A nanobody against a helix-turn-helix regulator from Levilactobacillus brevis

A phenylalanine in the closing loop of the chain was the only aromatic residue of the site. It lay between a mostly nonpolar helical surface and a charged tail of one lysine and two glutamates. The target was a helix-turn-helix transcriptional regulator from Levilactobacillus brevis, or possibly one domain of it, and the binder was a nanobody of 117 residues. All structures and binding effects described here were computed, and none were measured.

Target sequence: MELAEIIGENLRVLMAISKIRVGELSTKSGISRNTITTLRKGKFKMIQTKSLQRLADCLNVTVAQLVTPFKEE

Starting nanobody: QVQLQESGGGLVQPGGSLRLSCAASGSTSLIVRIGWYRQAPGKQRELVAAIKYDGRTKYADSVKGRFTISRDNAKNTVYLQMNSLKPEDTAVYYCTARKFAEEENYWGQGTQVTVSS

Co-folded model of the target and the binder:
Amino acid sequence: MELAEIIGENLRVLMAISKIRVGELSTKSGISRNTITTLRKGKFKMIQTKSLQRLADCLNVTVAQLVTPFKEE
Amino acid sequence: QVQLQESGGGLVQPGGSLRLSCAASGSTSLIVRIGWYRQAPGKQRELVAAIKYDGRTKYADSVKGRFTISRDNAKNTVYLQMNSLKPEDTAVYYCTARKFAEEENYWGQGTQVTVSS
């Protein structure tokens, strides 16, 4: 529903599918571990657009996919 | 973009077993669910079994206890072990896959399973 919740869930799902842990994603994206952990919770109030793009790039998705609600059928 | 190739179908007597395989190729990253549907002549296509990215499985009630879905991540391959086969299991079995943030499933061409004396 809320954008932060959507991004947080998608980040958790994508990290699970790719088997990438917080430490590895931090190294590849240049985003701190603490920030990635906060983003995964889906309760943050803001995110830098650069951070969003870096996460998308590291996870091999587009920003559009990262902000689209995940459907698990 | 994702190609699914089924194998392992055939003719088998009631009570027999078959093992279906589904090999996924192409852009196979981000598959969130992969599984099997079947369609018998004159009937609607129905879910048989599925396995999700986190290992959770789902089965149709009609196959629980007889069919087992499993995955070999190293080979991008999903298996359906079908035991205690009955004539009502006769159908074309389709492998399906769903990718992250996509609305439509990918489908294989299907493999015929026939259970008859």

Residues were numbered sequentially along each chain, without an antibody numbering scheme. In the starting model, the nanobody's V32, in CDR1, rested against that phenylalanine, F70, and against the target's I17. From CDR2, Y53 lay on the target's helical V13, A16 and I17, while K52, D54 and R56 gathered around its E72. From CDR3, F100 reached the target's N10, V13, L14, Q65 and F70, and A101 touched Q65. A script chose the mutations, all in the nanobody. Each candidate was made from, and compared with, the best design up to that point, called the working design.

1. F100W, in CDR3, weakened predicted binding. The phenylalanine had sat among the target's N10, V13, L14, Q65 and F70, where helical residues met the closing loop. With tryptophan the complex could not be placed reliably, so its new contacts were uncertain. The larger indole, with its polar NH, may have fitted poorly where a plain benzene ring had lain.

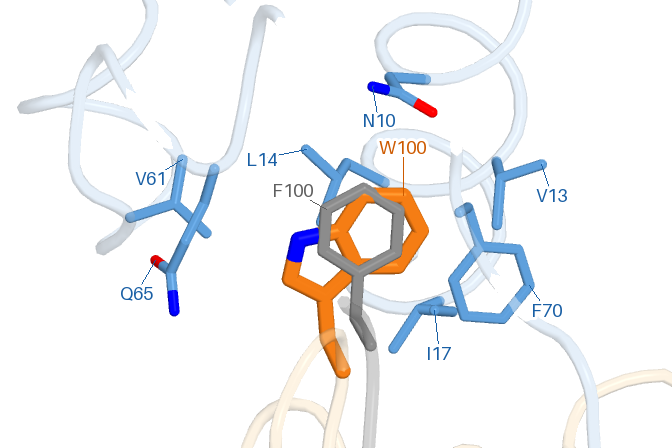
The F100W mutation, with the old side chain in gray, the new one in orange and target residues, including N10, V13, L14, Q65 and F70, in blue. Dashes in these pictures mark polar contacts in a single prediction; some don't hold up in repeat predictions, and the text doesn't count them.

2. With F100I, the modelled interaction became much weaker. No dependable pose emerged to replace the phenylalanine's contacts. Isoleucine kept the position nonpolar, but it is shorter and branches close to the backbone. Hydrophobicity alone was evidently insufficient, and the reach and flatness of the ring probably mattered.

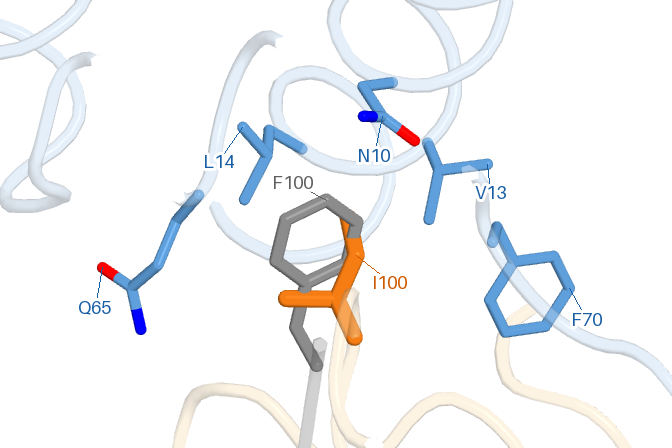
The F100I mutation beside the target's N10, V13, L14, Q65 and F70.

3. F100R gave much weaker predicted binding. Again the model settled on no trustworthy arrangement. Arginine has length and a flat end group, but lodging it against the target's V13, L14 and F70 would have taken a charge out of water, probably without a compensating partner. The starting nanobody remained the working design.

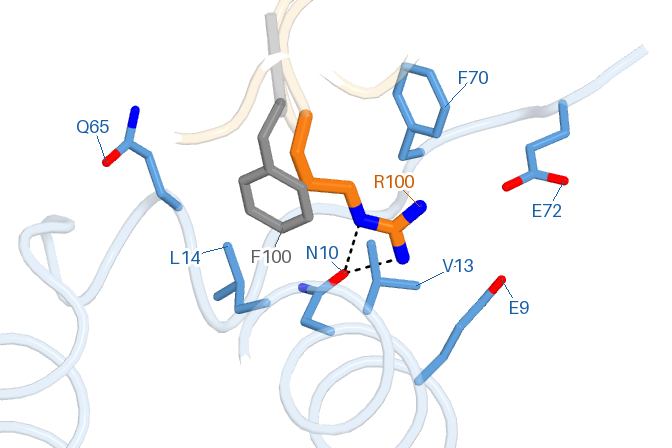
The F100R mutation with the target's N10, V13, L14, Q65 and F70, along with E9 and E72.

4. Y53R in CDR2 and F100L in CDR3 were made together, and predicted binding was far weaker. The pair removed the ring on the target's V13, A16 and I17 as well as the ring next to L14 and F70, leaving the pose unresolved. Lost aromatic packing was a plausible cause, although the damage could not be divided between the mutations.

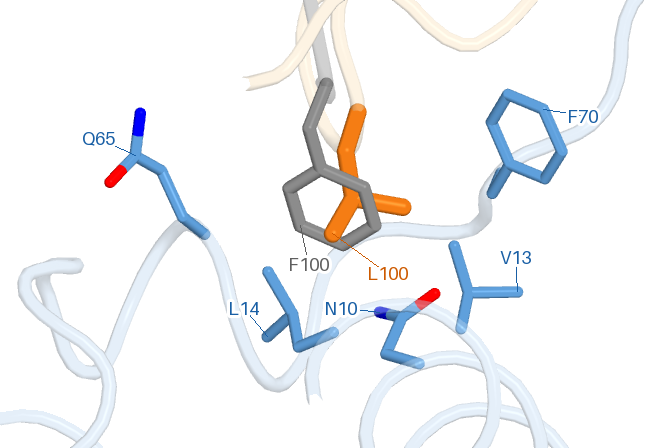
The F100L mutation of this candidate, with the target's N10, V13, L14, Q65 and F70.

5. R98K, in CDR3, left the modelled interaction essentially unchanged. The arginine had only grazed the target's K71 and E73, and lysine brushed the same residues along with E72. Exchanging one long cation for another at so loose a contact apparently mattered little. The working design kept R98.

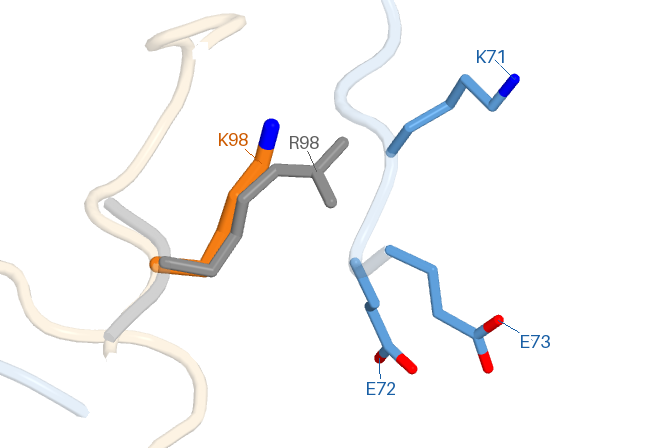
The R98K mutation near the target's K71, E72 and E73.

6. After V32I, in CDR1, predicted binding stayed about the same. Isoleucine lay against the target's I17 and F70 just as valine had, and the neighbouring nanobody residue R33 gained a hydrogen bond to the backbone of the target's E72. Neither the extra carbon nor that bond brought a clear benefit, and the mutation was not retained.

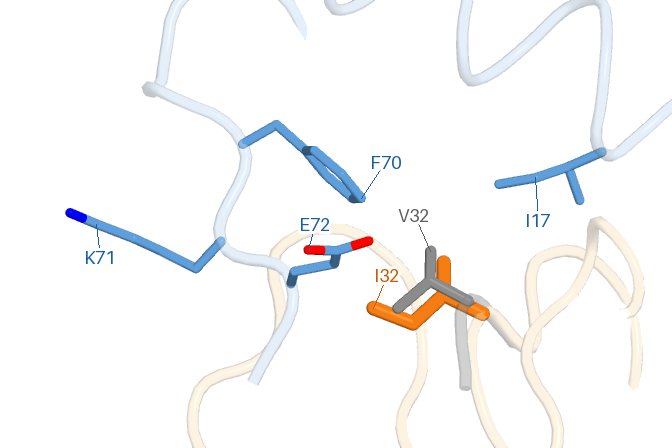
The V32I mutation with the target's I17, F70, K71 and E72.

7. V32A also made no appreciable difference to predicted binding. Alanine still touched the target's F70 but no longer reached I17. Since a slightly larger and a smaller side chain both served as well as valine, its contact with I17 seemed to contribute little. Valine stayed in the working design.

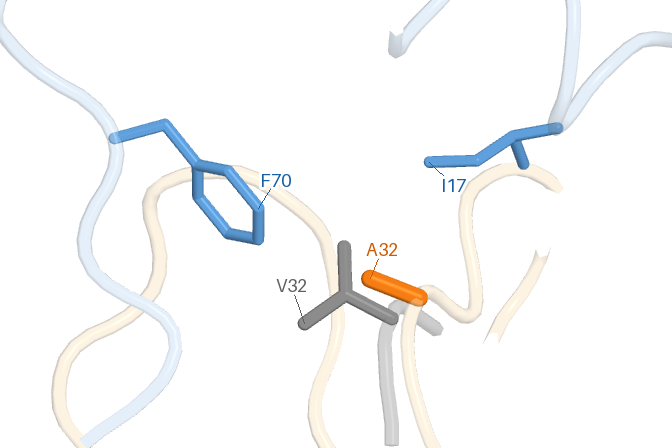
The V32A mutation next to the target's I17 and F70.

8. With I34N, in CDR1, the modelled interaction held roughly level. Neither isoleucine nor asparagine made a persistent contact with the target, which may explain why a sharp change in polarity had so little effect. The candidate was set aside.

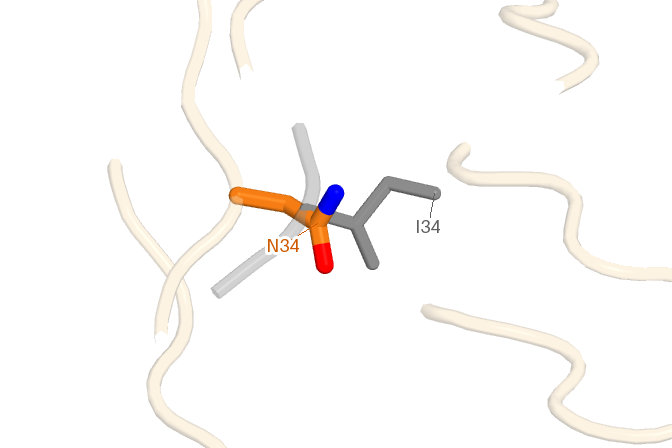
The I34N mutation, with no target residue near enough to be drawn.

9. Y53D and R56I, both in CDR2, together made predicted binding much weaker. Tyrosine had covered the target's V13, A16 and I17, and arginine had formed a salt bridge with E72. The candidate had no reliable pose. Aspartate would be a poor match for a nonpolar helix face, and isoleucine cannot pair with a carboxylate, so either mutation or both could have been responsible.

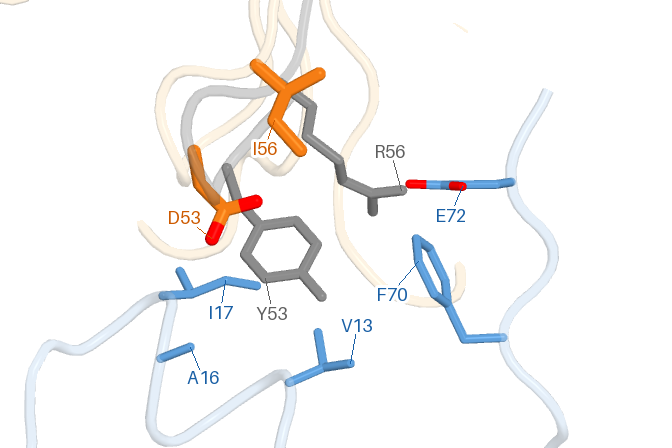
The Y53D and R56I mutations with the target's V13, A16, I17, F70 and E72.

10. I34H produced no real change in the modelled interaction. Histidine, like the other residues tried at this CDR1 position, had no lasting contact with the target. Elsewhere, the nanobody's Y53 came to rest against the target's F70, but without a net gain. The working design was still the starting sequence.

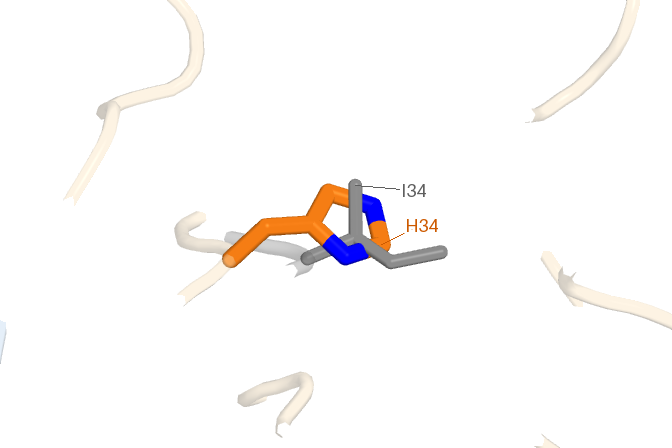
The I34H mutation, with no target residue within drawing distance.

11. Under Y53L, the modelled interaction grew far weaker. The tyrosine's packing on the target's V13, A16 and I17 gave way to a complex that could not be positioned with confidence. This candidate isolated position 53 and showed that another nonpolar residue did not necessarily suffice. The broad ring, its hydroxyl or both were probably needed, a reading consistent with the earlier pairs that replaced Y53.

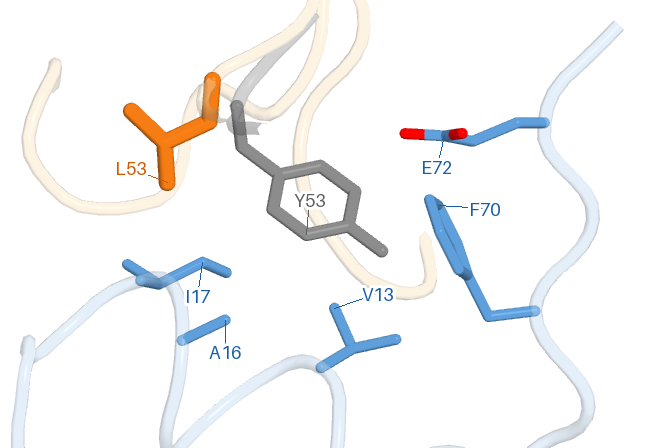
The Y53L mutation with the target's V13, A16, I17, F70 and E72.

12. A101L, in CDR3, strengthened predicted binding. Alanine had reached only the target's Q65, whereas leucine kept that contact and extended to T68 and F70. The nanobody's R33 and R98 also formed salt bridges with the target's E73. The longer side chain probably covered nonpolar surface that alanine had left open, and may have steadied the closing loop for those charge pairs. This candidate became the working design.

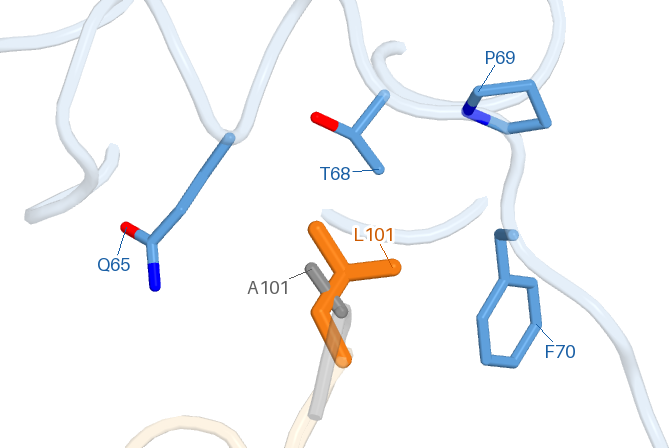
The A101L mutation beside the target's Q65, T68, P69 and F70.

13. D54I, in CDR2, made the modelled interaction much weaker. The aspartate had lain close to the target's E72, a pairing of like charges that looked unfavorable in isolation. Yet isoleucine merely skimmed the target's A16, and the salt bridge from the nanobody's R56 to E72 disappeared. Aspartate may have held R56 in place or supported the CDR2 turn, a role that would have outweighed its repulsion. D54 was kept.

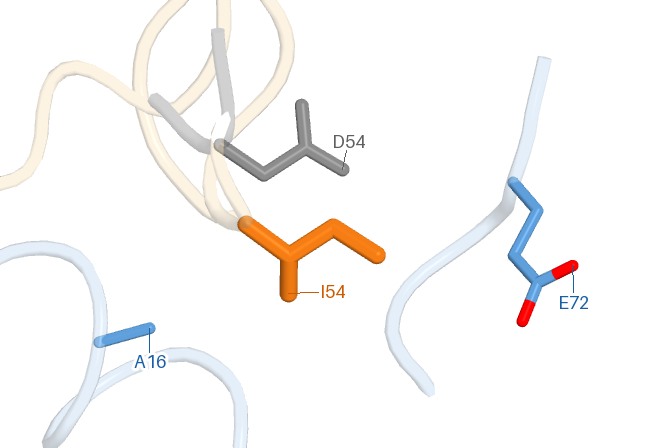
The D54I mutation near the target's A16 and E72.

14. Y53R combined with R56N left predicted binding far weaker. The ring on the target's V13, A16 and I17 and the arginine paired with E72 were both removed, and no credible pose was found. The net charge of CDR2 was preserved, which suggested that charge alone could not substitute for the original arrangement. The share of each mutation remained unknown.

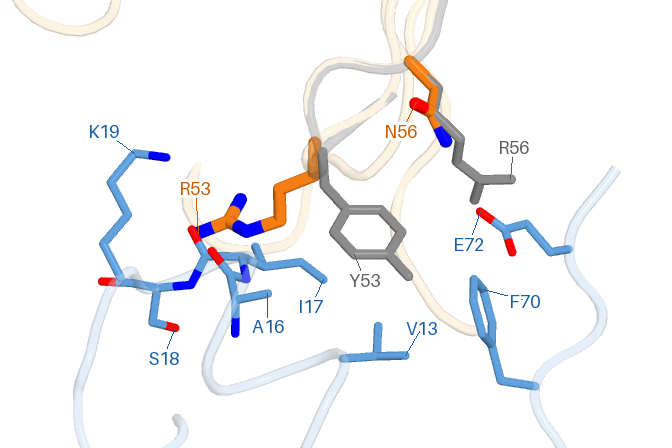
The Y53R and R56N variant laid onto the earlier design's pose, with the target's V13, A16, I17, K19, F70 and E72 among the residues drawn.

15. Following I31V, in CDR1, predicted binding was weaker. Isoleucine and valine each made only glancing contact with the target's I17, so the contacts did not explain the loss. An effect on the shape of CDR1 was possible, and the working design retained isoleucine.

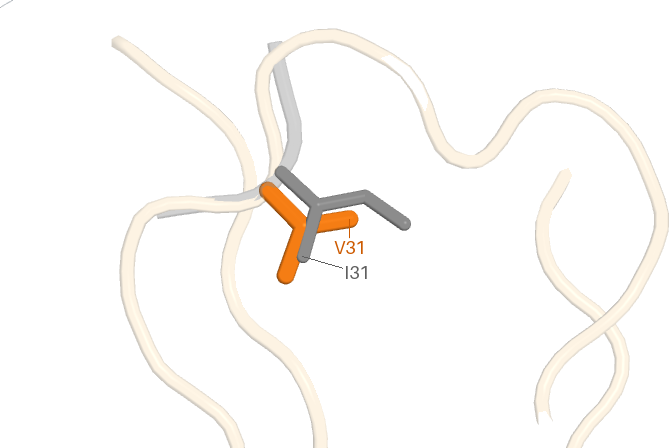
The I31V mutation, shown without target residues because none lay close enough to draw.

16. R98Y, in CDR3, weakened the modelled interaction. In the working design, arginine now formed a salt bridge with the target's E73, whereas tyrosine only brushed F70. The nanobody's R33 also lost its packing and salt bridge with E73, and V32 slipped off the target's I17. A positive charge here probably helped to hold the acidic tail, which also fitted the earlier tolerance of lysine. R98 stayed.

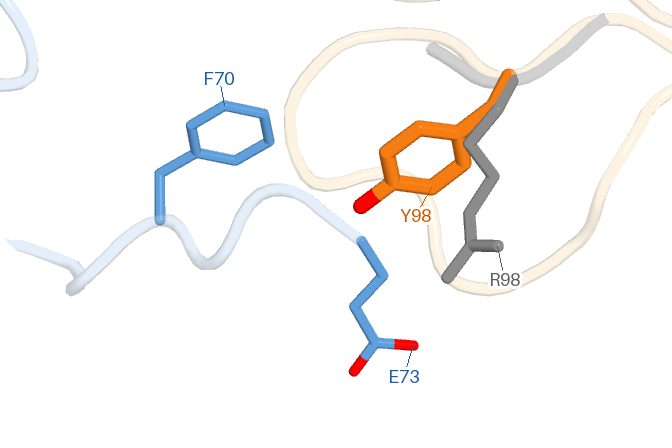
The R98Y mutation with the target's F70 and E73.

17. With V32Y, in CDR1, the modelled interaction became stronger. Tyrosine lay against the target's I17 and F70, the same partners that valine had, so their identity alone did not account for the gain. A broad ring may have covered them more fully than a small aliphatic group could, although alanine and isoleucine had been tried before L101 was present. Y32 joined L101 in the working design.

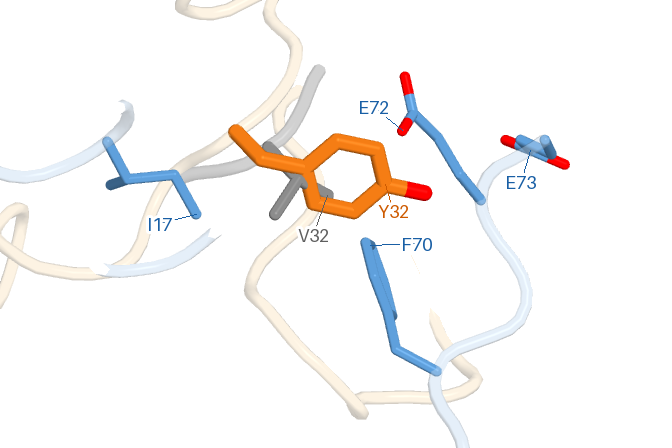
The V32Y mutation with the target's I17, F70, E72 and E73.

18. T28I and I34N, both in CDR1, together gave stronger predicted binding. Neither position held a steady contact with the target before or after, so any explanation had to be indirect, perhaps a change in how the loop sat. I34N alone had been neutral in the starting nanobody, but that different background did not justify crediting T28I. Both mutations were carried forward.

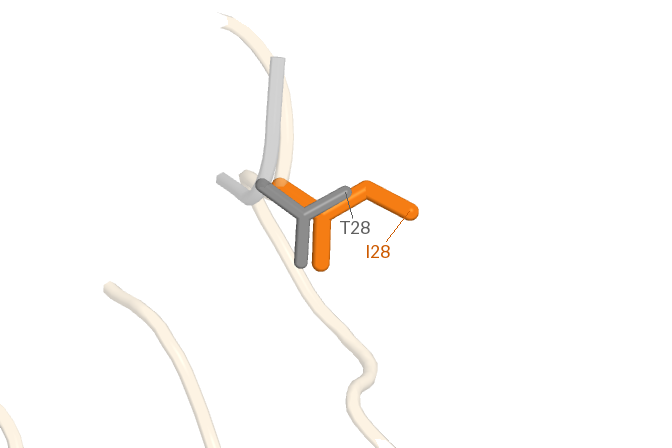
The T28I mutation of this candidate, with no target residue close enough to appear.

The last candidate was the best overall. It carried T28I, V32Y, I34N and A101L, and its predicted binding was far stronger than that of the starting nanobody.

Final nanobody: QVQLQESGGGLVQPGGSLRLSCAASGSISLIYRNGWYRQAPGKQRELVAAIKYDGRTKYADSVKGRFTISRDNAKNTVYLQMNSLKPEDTAVYYCTARKFLEEENYWGQGTQVTVSS

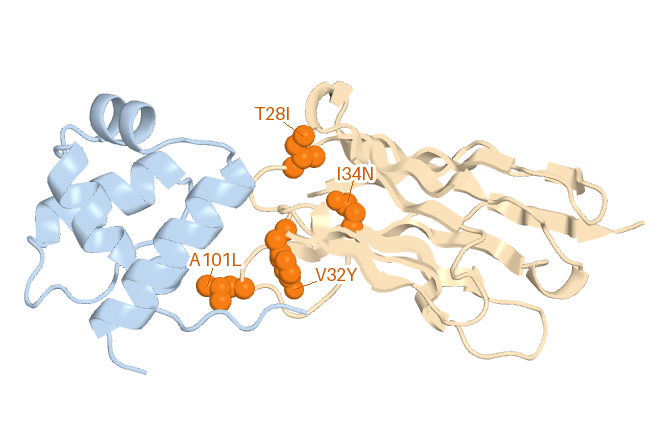
The whole final complex, with the target in pale blue, the nanobody in pale orange and the side chains that differ from the start as orange spheres.

The final interface was modelled with confidence. The nanobody's F100 kept its original partners and, like L30, touched the target's V61, while L101 lay on Q65, T68 and F70. The nanobody's Y32 packed against I17, F70 and E72 and, like R33, hydrogen-bonded to the backbone of E73. Its Y53 covered V13, A16 and I17, bonded through its own backbone to K19, and both packed against and hydrogen-bonded to E72. The nanobody's K52 and R56 formed salt bridges with E72, although the earlier bridges to E73 were no longer evident.

The predictions favored a binder that surrounded the target's F70 and covered the adjacent helix with well-fitted nonpolar side chains. In the nanobody, that meant phenylalanine at 100, tyrosine at 53 and 32, and leucine in preference to alanine at 101. Toward the acidic tail, they favored keeping K52, R56 and a cation at 98, together with D54 despite its charge. Isoleucine at 31 and the pairing of I28 with N34 were also preferred, for reasons the contacts did not reveal. The changes to avoid were a larger ring, an aliphatic group or a charge at 100, loss of the tyrosine at 53, and trading D54 or R98 for an uncharged, more hydrophobic residue.